# Side-chain replacements in a minibinder against a winged helix protein

The starting design was a 91-residue minibinder, modelled with its first strand paired along a strand of the target and its helix lying across a neighbouring, largely nonpolar surface. The target was a winged helix DNA-binding domain-containing protein from Actinomycetota. All structures and binding effects described here were predicted by computation, and none was measured in a laboratory.

Target sequence: MSESPRSPGDRSAASDAPAPAFHELIHSPVRLRICGMLRPADEVEFAVLRDILQLKDANLSKNLKLLAEAGLVDLRKEFSPRRNDARKLTWVTLTDAGHAALASHLAALRAIAEGDPLLGP

Starting design: GDEELRKETPAARIKYKGREIDLHLIPHPDPNIVRFAAFDNGERVVLADLVITPDNEIYGIIIPNPSKEAVEIFEKAAEIMFRFFNLAKAN

Here is the predicted structure of the unmutated complex.
């Protein structure tokens, strides 16, 4: 039987600090940049991701598929009558799991860079 | 103009008080200025320039007479646009 103390030294929002966890799928220059573009927005359009990151369609599509299969992003198709062309739009969203994975991965990188024994090598 | 922007694909969307806000990039000849507009249900609520200094600092200009909501929308949008600018430069 234990009652957790309400200590000011232990932030009451300790759950705000992500537990470090290395995520191999996010540890890619391309996929890390994709996650970085998605993090502050609710959704970002495929062509914008492609153009900003200077990727070919196939390369971006492959990376988004990998992230989506892991549950880290969602892809939403949209046919917009407001456009002058008939192309479908693809909107990309970082999921709640994607946000958590990115945050824990960044914490793991910080811990590794600082020699924290919690993550090993 | 606004009518042409509404027909173009937004670069990104954000939510503000449960409403979707469309963010559009507007070309600007100065590579250190990011111009953008935010539309709330088809109405432009922000038109702003982010001036990015050599020290990678940001100044925003909201024109004119911004409401409290326009400022809040601008602040959310500016973070996104700054991220886009920095990621484009990394290439």
């Amino acid at each position: 039987m234990s009652e957790s103390p309400r200590s000011p030294g232990d932030r009451s929002a300790a759950s705000d600090a992500p537990a470090p966890a290395f995520h191999e799928l996010i540890h890619s220059p391309v996929r890390l940049r994709i996650c970085g573009m998605l993090r502050p927005a609710d959704e970002v359009e495929f062509a914008v991701l492609r153009d900003i990151l200077q990727l070919k369609d196939a390369n971006l599509s492959k990376n988004l598929k990998l992230l989506a299969e892991a549950g880290l992003v969602d892809l939403r198709k949209e046919f917009s009558p407001r456009r002058n062309d008939a192309r479908k739009l693809t909107w990309v969203t970082l999921t709640d799991a994607g946000h958590a994975a990115l945050a824990s991965h960044l914490a793991a990188l910080r811990a590794i860079a600082e020699g924290d024994p919690l993550l090993g090598p | 103009g606004d009518e042409e922007l509404r027909k173009e694909t937004p670069a990104a969307r954000i939510k503000y008080k449960g409403r979707e806000i469309d963010l559009h990039l507007i070309p600007h000849p100065d590579p250190n200025i990011v111009r953008f507009a935010a539309f709330d249900n088809g109405e432009r609520v922000v038109l702003a320039d982010l001036v990015i200094t050599p020290d990678n600092e940001i100044y925003g200009i909201i024109i004119p007479n911004p409401s409290k909501e326009a400022v809040e929308i601008f602040e959310k949008a500016a973070e996104i646009m700054f991220r886009f600018f920095n990621l484009a430069k990394a290439n």

On the binder's strand, A11 formed a backbone hydrogen bond with target E45, and R13 did the same with target D42 and E43. The R13 side chain also lay against target W91 and made salt bridges with target E43 and E78. From the binder's helix, I80 rested on target P40 and A41, F84 on target M37, V44 and V48, and L87 on target R33 and M37.

Each variant was built from, and compared with, the best design so far, called the working design. All replacements were in the binder.

## The paired strand and the helix beside it

T9I was predicted to strengthen binding greatly. Binder T9 had rested against target E45 and L89, whereas isoleucine only grazed target V48. Elsewhere, binder P10 gained contact with target L89, binder I14 met target A41, and binder K15 formed a salt bridge with target D42, while the helix and tail lost some contacts. The benefit may have come from a resettling of the strand, since the isoleucine itself touched so little. T9I entered the working design.

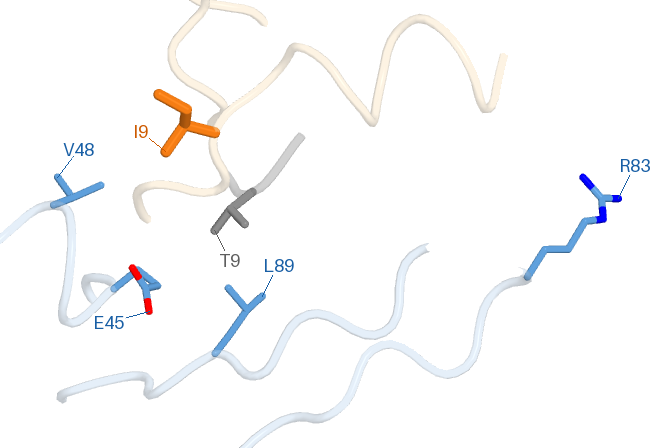
T9I is shown with the old side chain in gray, the new one in orange, and target E45, V48, R83 and L89 in blue. Here and below, any dashes link polar atoms that lie close in one sampled model; the text counts only contacts that most of the models share.

A12G+L87R was predicted to be highly deleterious and was set aside. Binder A12 had lightly touched target A41, E43, V44 and W91, while binder L87 had lain on target M37 and hydrogen-bonded through its backbone to target R33. The variant could not be placed reliably on the target. Glycine may have loosened the strand, or arginine may have been repelled by target R33, but the two effects could not be separated.

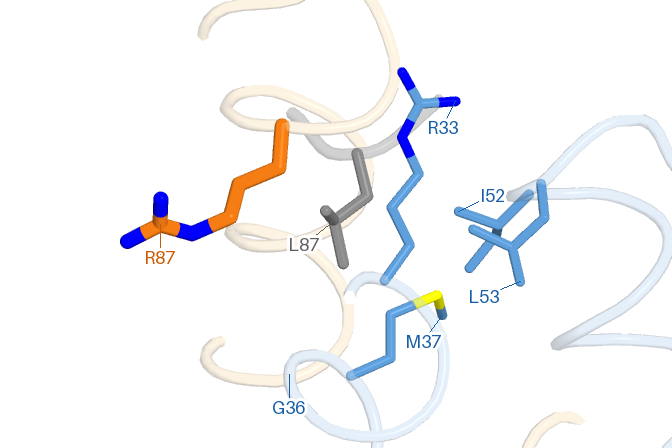
Binder L87R is shown with target R33, G36, M37, I52 and L53.

I80V was predicted to be beneficial. Valine, one carbon smaller than isoleucine, kept the contacts with target P40 and A41. Binder R83 gained a hydrogen bond to the backbone of target G36, and binder L87 regained its packing against target R33, although binder I14 left target A41. The smaller side chain plausibly let the helix sit more comfortably against this target loop. I80V was carried forward.

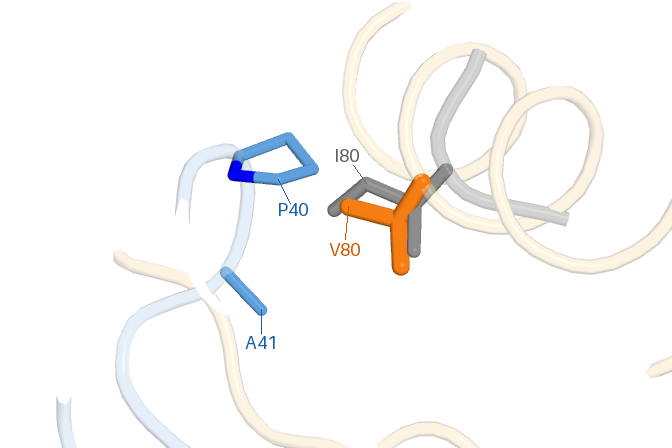
I80V is shown beside target P40 and A41.

For K7D, the prediction was neutral, and the working design kept its lysine. Neither side chain made a lasting contact with the target from this binder loop, which probably explains why reversing the charge mattered so little.

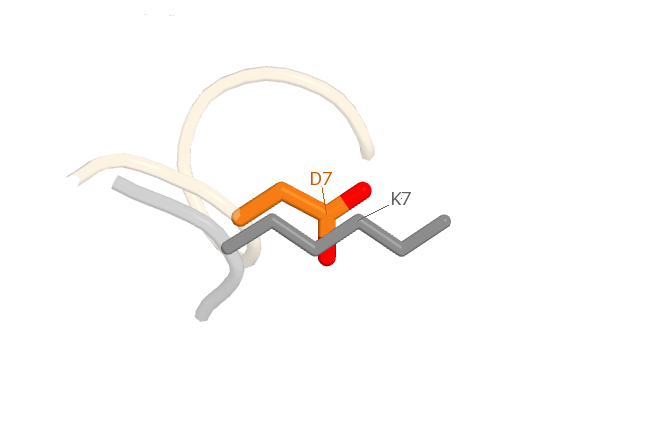
K7D is shown with no target residue near enough to draw.

L5W+V80W was predicted to weaken binding severely and was dropped. Binder position 5 lost a glancing contact with target R82. Binder W80 reached target M37, P40 and V44 and hydrogen-bonded to the M37 backbone, but binder F84 lost target V44, and binder R83 lost target G36 and P40. The large ring may have displaced its helix neighbours despite making contacts of its own, though L5W could also have contributed.

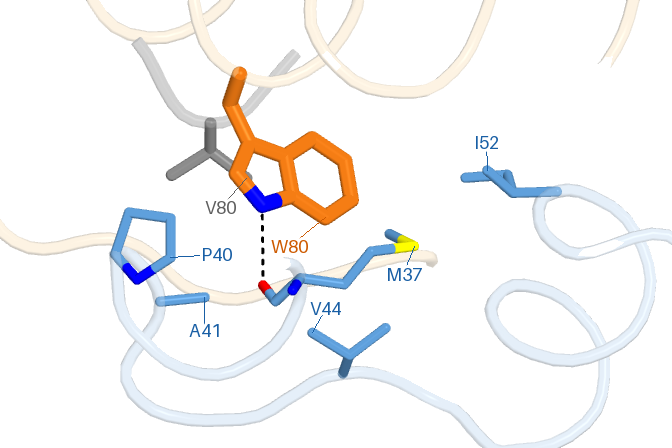
V80W is shown with target M37, P40, A41, V44 and I52.

I9W was predicted to be very harmful, so isoleucine stayed. The light touch on target V48 disappeared, and tryptophan found no stable partner. Binder N91 gained a hydrogen bond to the backbone of target I52. These changes did not explain so large a loss, although the ring may have been hard to accommodate here.

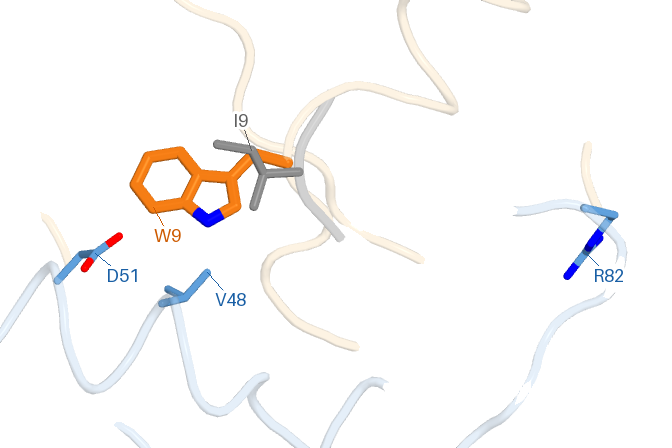
I9W is shown with target V48, D51 and R82.

## The helix face over target R33 to P40

L5F+R83G was predicted to leave binding about the same and was not adopted. Binder F5 lacked the leucine's faint contact with target R82. Glycine at binder position 83 gave up the hydrogen bond to target G36 and the packing against target P40, but also removed a positive charge near target R39. Lost contacts and relieved repulsion may have roughly cancelled.

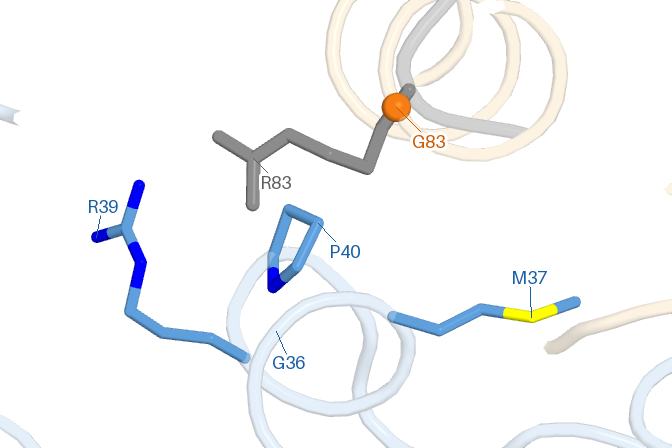
Binder R83G is shown with target G36, M37, R39 and P40.

R83A+L87V was predicted to strengthen binding. Alanine removed the like charge near target R39 and, unlike glycine, still touched target P40; it is also much better suited to a helix. Valine retained the packing against target R33 and M37 and added target I52, on which binder A88 no longer packed. The backbone of binder A90 gained a hydrogen bond to target R33. Either replacement could have supplied the benefit, and both joined the working design.

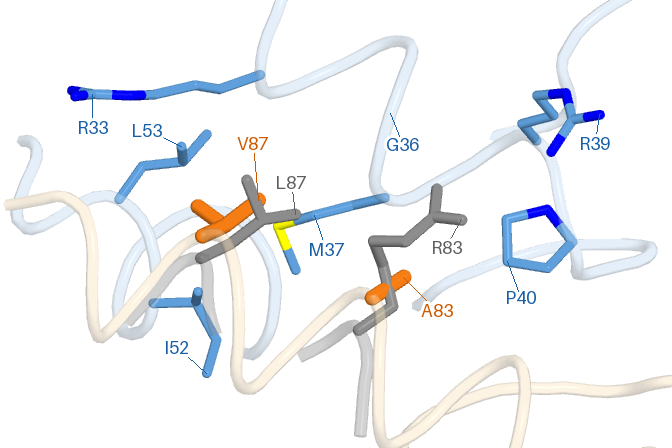
Binder R83A+L87V is shown with target R33, G36, M37, R39, P40, I52 and L53.

## The strand interface and positions outside it

K7E+A12E was predicted to be strongly deleterious and was discarded. Binder K7 had had no regular partner, whereas binder A12 had sat against target V44. No dependable bound arrangement emerged for the variant. Since an acidic residue had been tolerated at position 7, the likelier cause was A12E, which would put a longer, charged side chain against a nonpolar residue flanked by target E43 and E45.

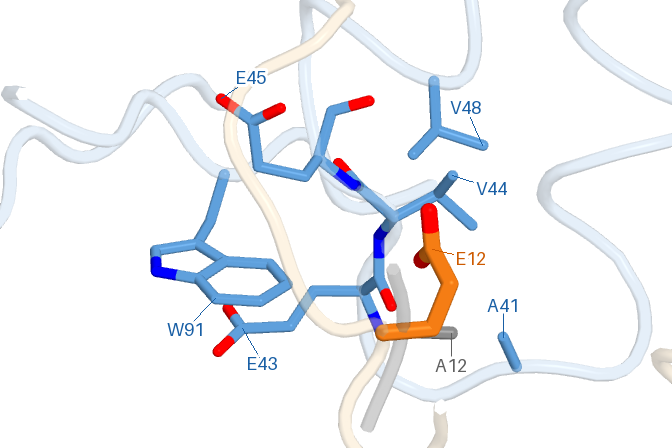
A12E is shown on the earlier design's pose, with target A41, E43, V44, E45, V48 and W91.

I9T, which restored the starting residue, was predicted to be neutral. Threonine exchanged the slight contact with target V48 for packing against target L89 and W91, while binder P10 lost target L89. Isoleucine's large earlier advantage was therefore absent here, suggesting that it depended on the rest of the design. The working design retained I9.

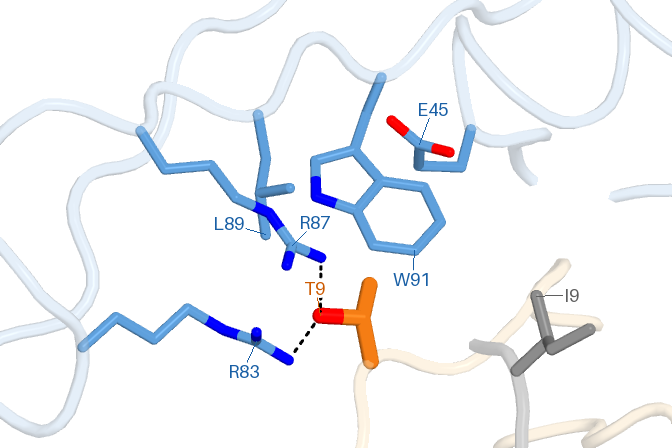
I9T is shown with the old binder laid onto the new pose, near target E45, R83, R87, L89 and W91.

I58A was predicted to be harmless but offered no gain and was not kept. This position, on the binder's fifth strand, made no persistent target contact with either side chain.

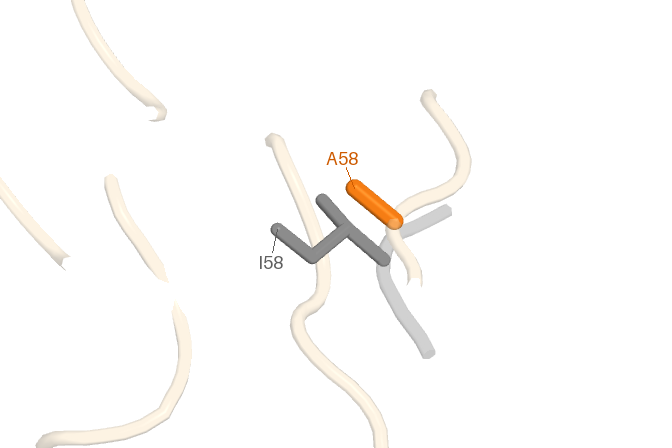
I58A is shown with no target residue within drawing distance.

A12I+V80I was predicted to weaken binding sharply and was rejected. Isoleucine at binder position 12 lost alanine's packing against target V44 and only brushed target A41, E43 and W91. Binder I80 still met target P40 and A41, but binder A11 lost target V48 and binder A83 lost target P40. Extra bulk at position 12 may have disturbed the fit of the strand, although the variant also undid the favorable I80V replacement.

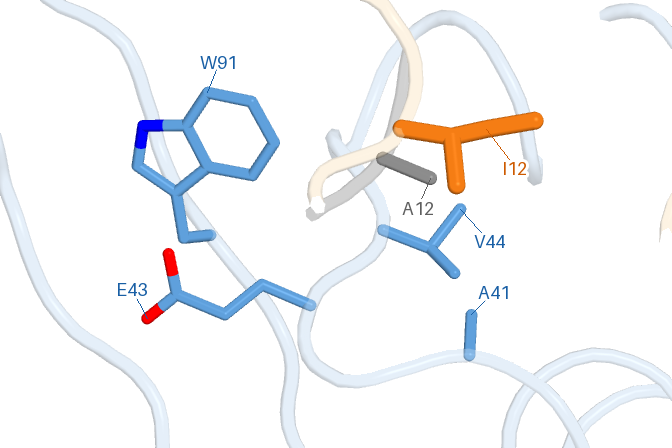
A12I is shown with target A41, E43, V44 and W91.

## The helix end and the rim of the interface

For V87L+A88K, binding was predicted to be essentially unchanged, and neither replacement was retained. Binder V87 had contacted target R33, M37 and I52, and binder A88 had grazed target I52. Neither new residue held a steady contact, and binder A90 lost its hydrogen bond to target R33. The contacts did not explain why these losses cost so little.

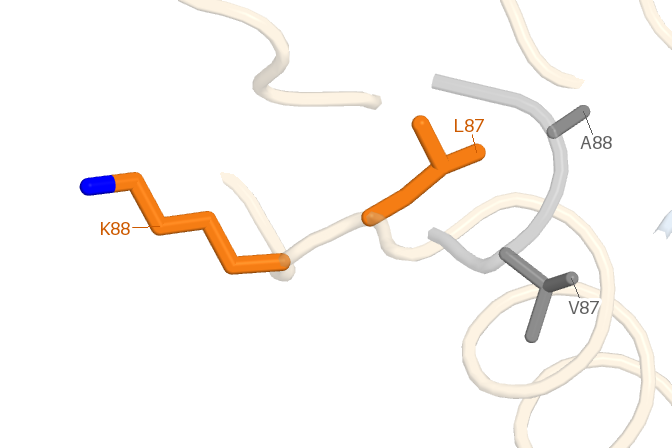
V87L+A88K is shown with the old binder laid onto the new pose and no target residue close enough to draw.

K15N+E79I was predicted to be neutral, leaving the working design as it was. At binder position 15, packing and a salt bridge with target D42 gave way to a backbone hydrogen bond with the same residue. Binder I79 touched target P40 more lightly than glutamate had, and binder A83 lost its contact there. The salt bridge thus appeared dispensable, at least in this combination.

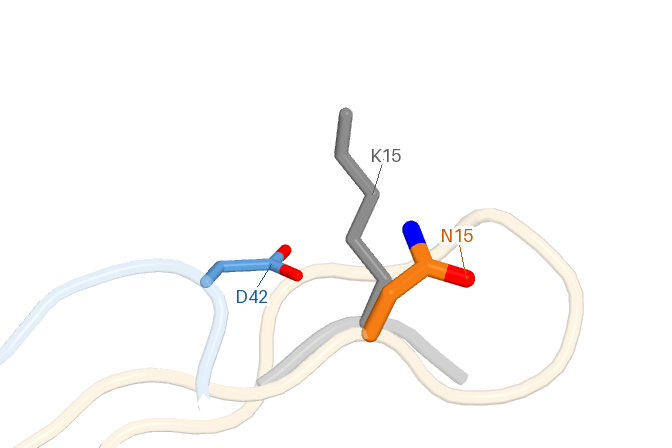
K15N is shown beside target D42.

## The centre of the strand and the preceding loop

K7Y+A12H was predicted to be very harmful and was not taken forward. Of the two original residues, only binder A12 had packed against the target, at V44, and the variant's placement was too uncertain to assign new contacts. A histidine ring may have been too large for the space between the chains, though the effect of tyrosine was not tested separately.

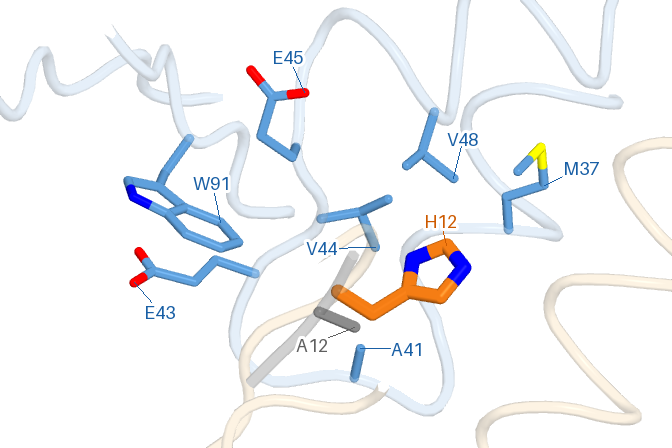
A12H is shown on the earlier design's pose, with target M37, A41, E43, V44, E45, V48 and W91.

A12G+R13K was predicted to weaken binding greatly and was also left behind. Glycine reduced the packing against target V44 to a faint touch. Lysine preserved the backbone hydrogen bonds to target D42 and E43 and the packing against target E43 and W91, but lost the salt bridges to target E43 and E78 while remaining near the positive target R76. Binder A90 also lost its bond to target R33. The missing alanine methyl, the loss of arginine's broad charged group, or both could have been responsible.

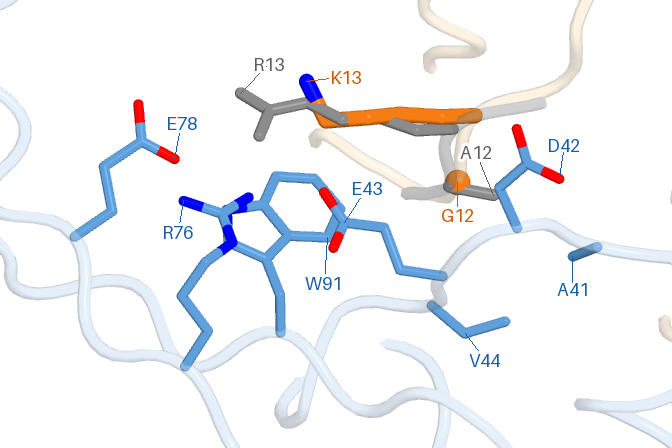
A12G+R13K is shown with target A41, D42, E43, V44, R76, E78 and W91.

K7D, now on a working design containing R83A+L87V, was again predicted to be neutral and was not adopted. As before, neither lysine nor aspartate engaged the target consistently.

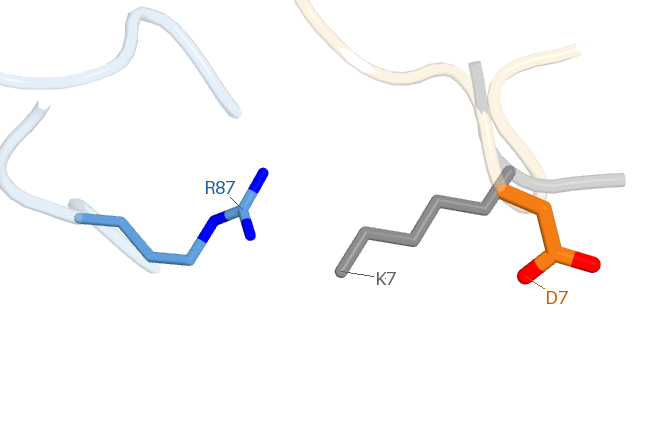
K7D is shown with target R87.

## What the predictions favored

The best design overall carried T9I+I80V+R83A+L87V. It was predicted to bind far more strongly than the starting design, and its interface was modelled with confidence.

Final design: GDEELRKEIPAARIKYKGREIDLHLIPHPDPNIVRFAAFDNGERVVLADLVITPDNEIYGIIIPNPSKEAVEIFEKAAEVMFAFFNVAKAN

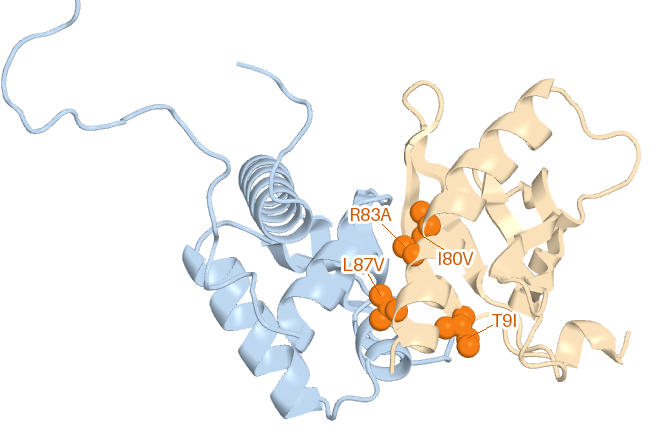
The whole final complex is shown with the target in pale blue, the binder in pale orange, and side chains that differ from the start as orange spheres.

The predictions favored a binder strand paired with target D42 to E45 through the backbones of binder A11 and R13. Between them, alanine at position 12 fitted against target V44. Every variant with glycine, glutamate, isoleucine or histidine there fared far worse, although each carried a second replacement. Arginine at binder position 13 reached target W91, E43 and E78, making salt bridges that the lysine variant lacked.

On the helix, the predictions favored compact nonpolar residues around binder F84, which was never replaced and covered target M37, V44 and V48. Valine suited binder position 80, against target P40 and A41, and alanine at 83 together with valine at 87 suited the surface formed by target R33, M37, P40 and I52. Binder positions 7, 15, 58, 79 and 88 tolerated at least one change, and position 9 accepted isoleucine or threonine once the helix had been altered.

The predictions argued against tryptophan at binder position 9 and, on the less certain evidence of paired replacements, against tryptophan at 80, arginine at 87 and departures from alanine at 12.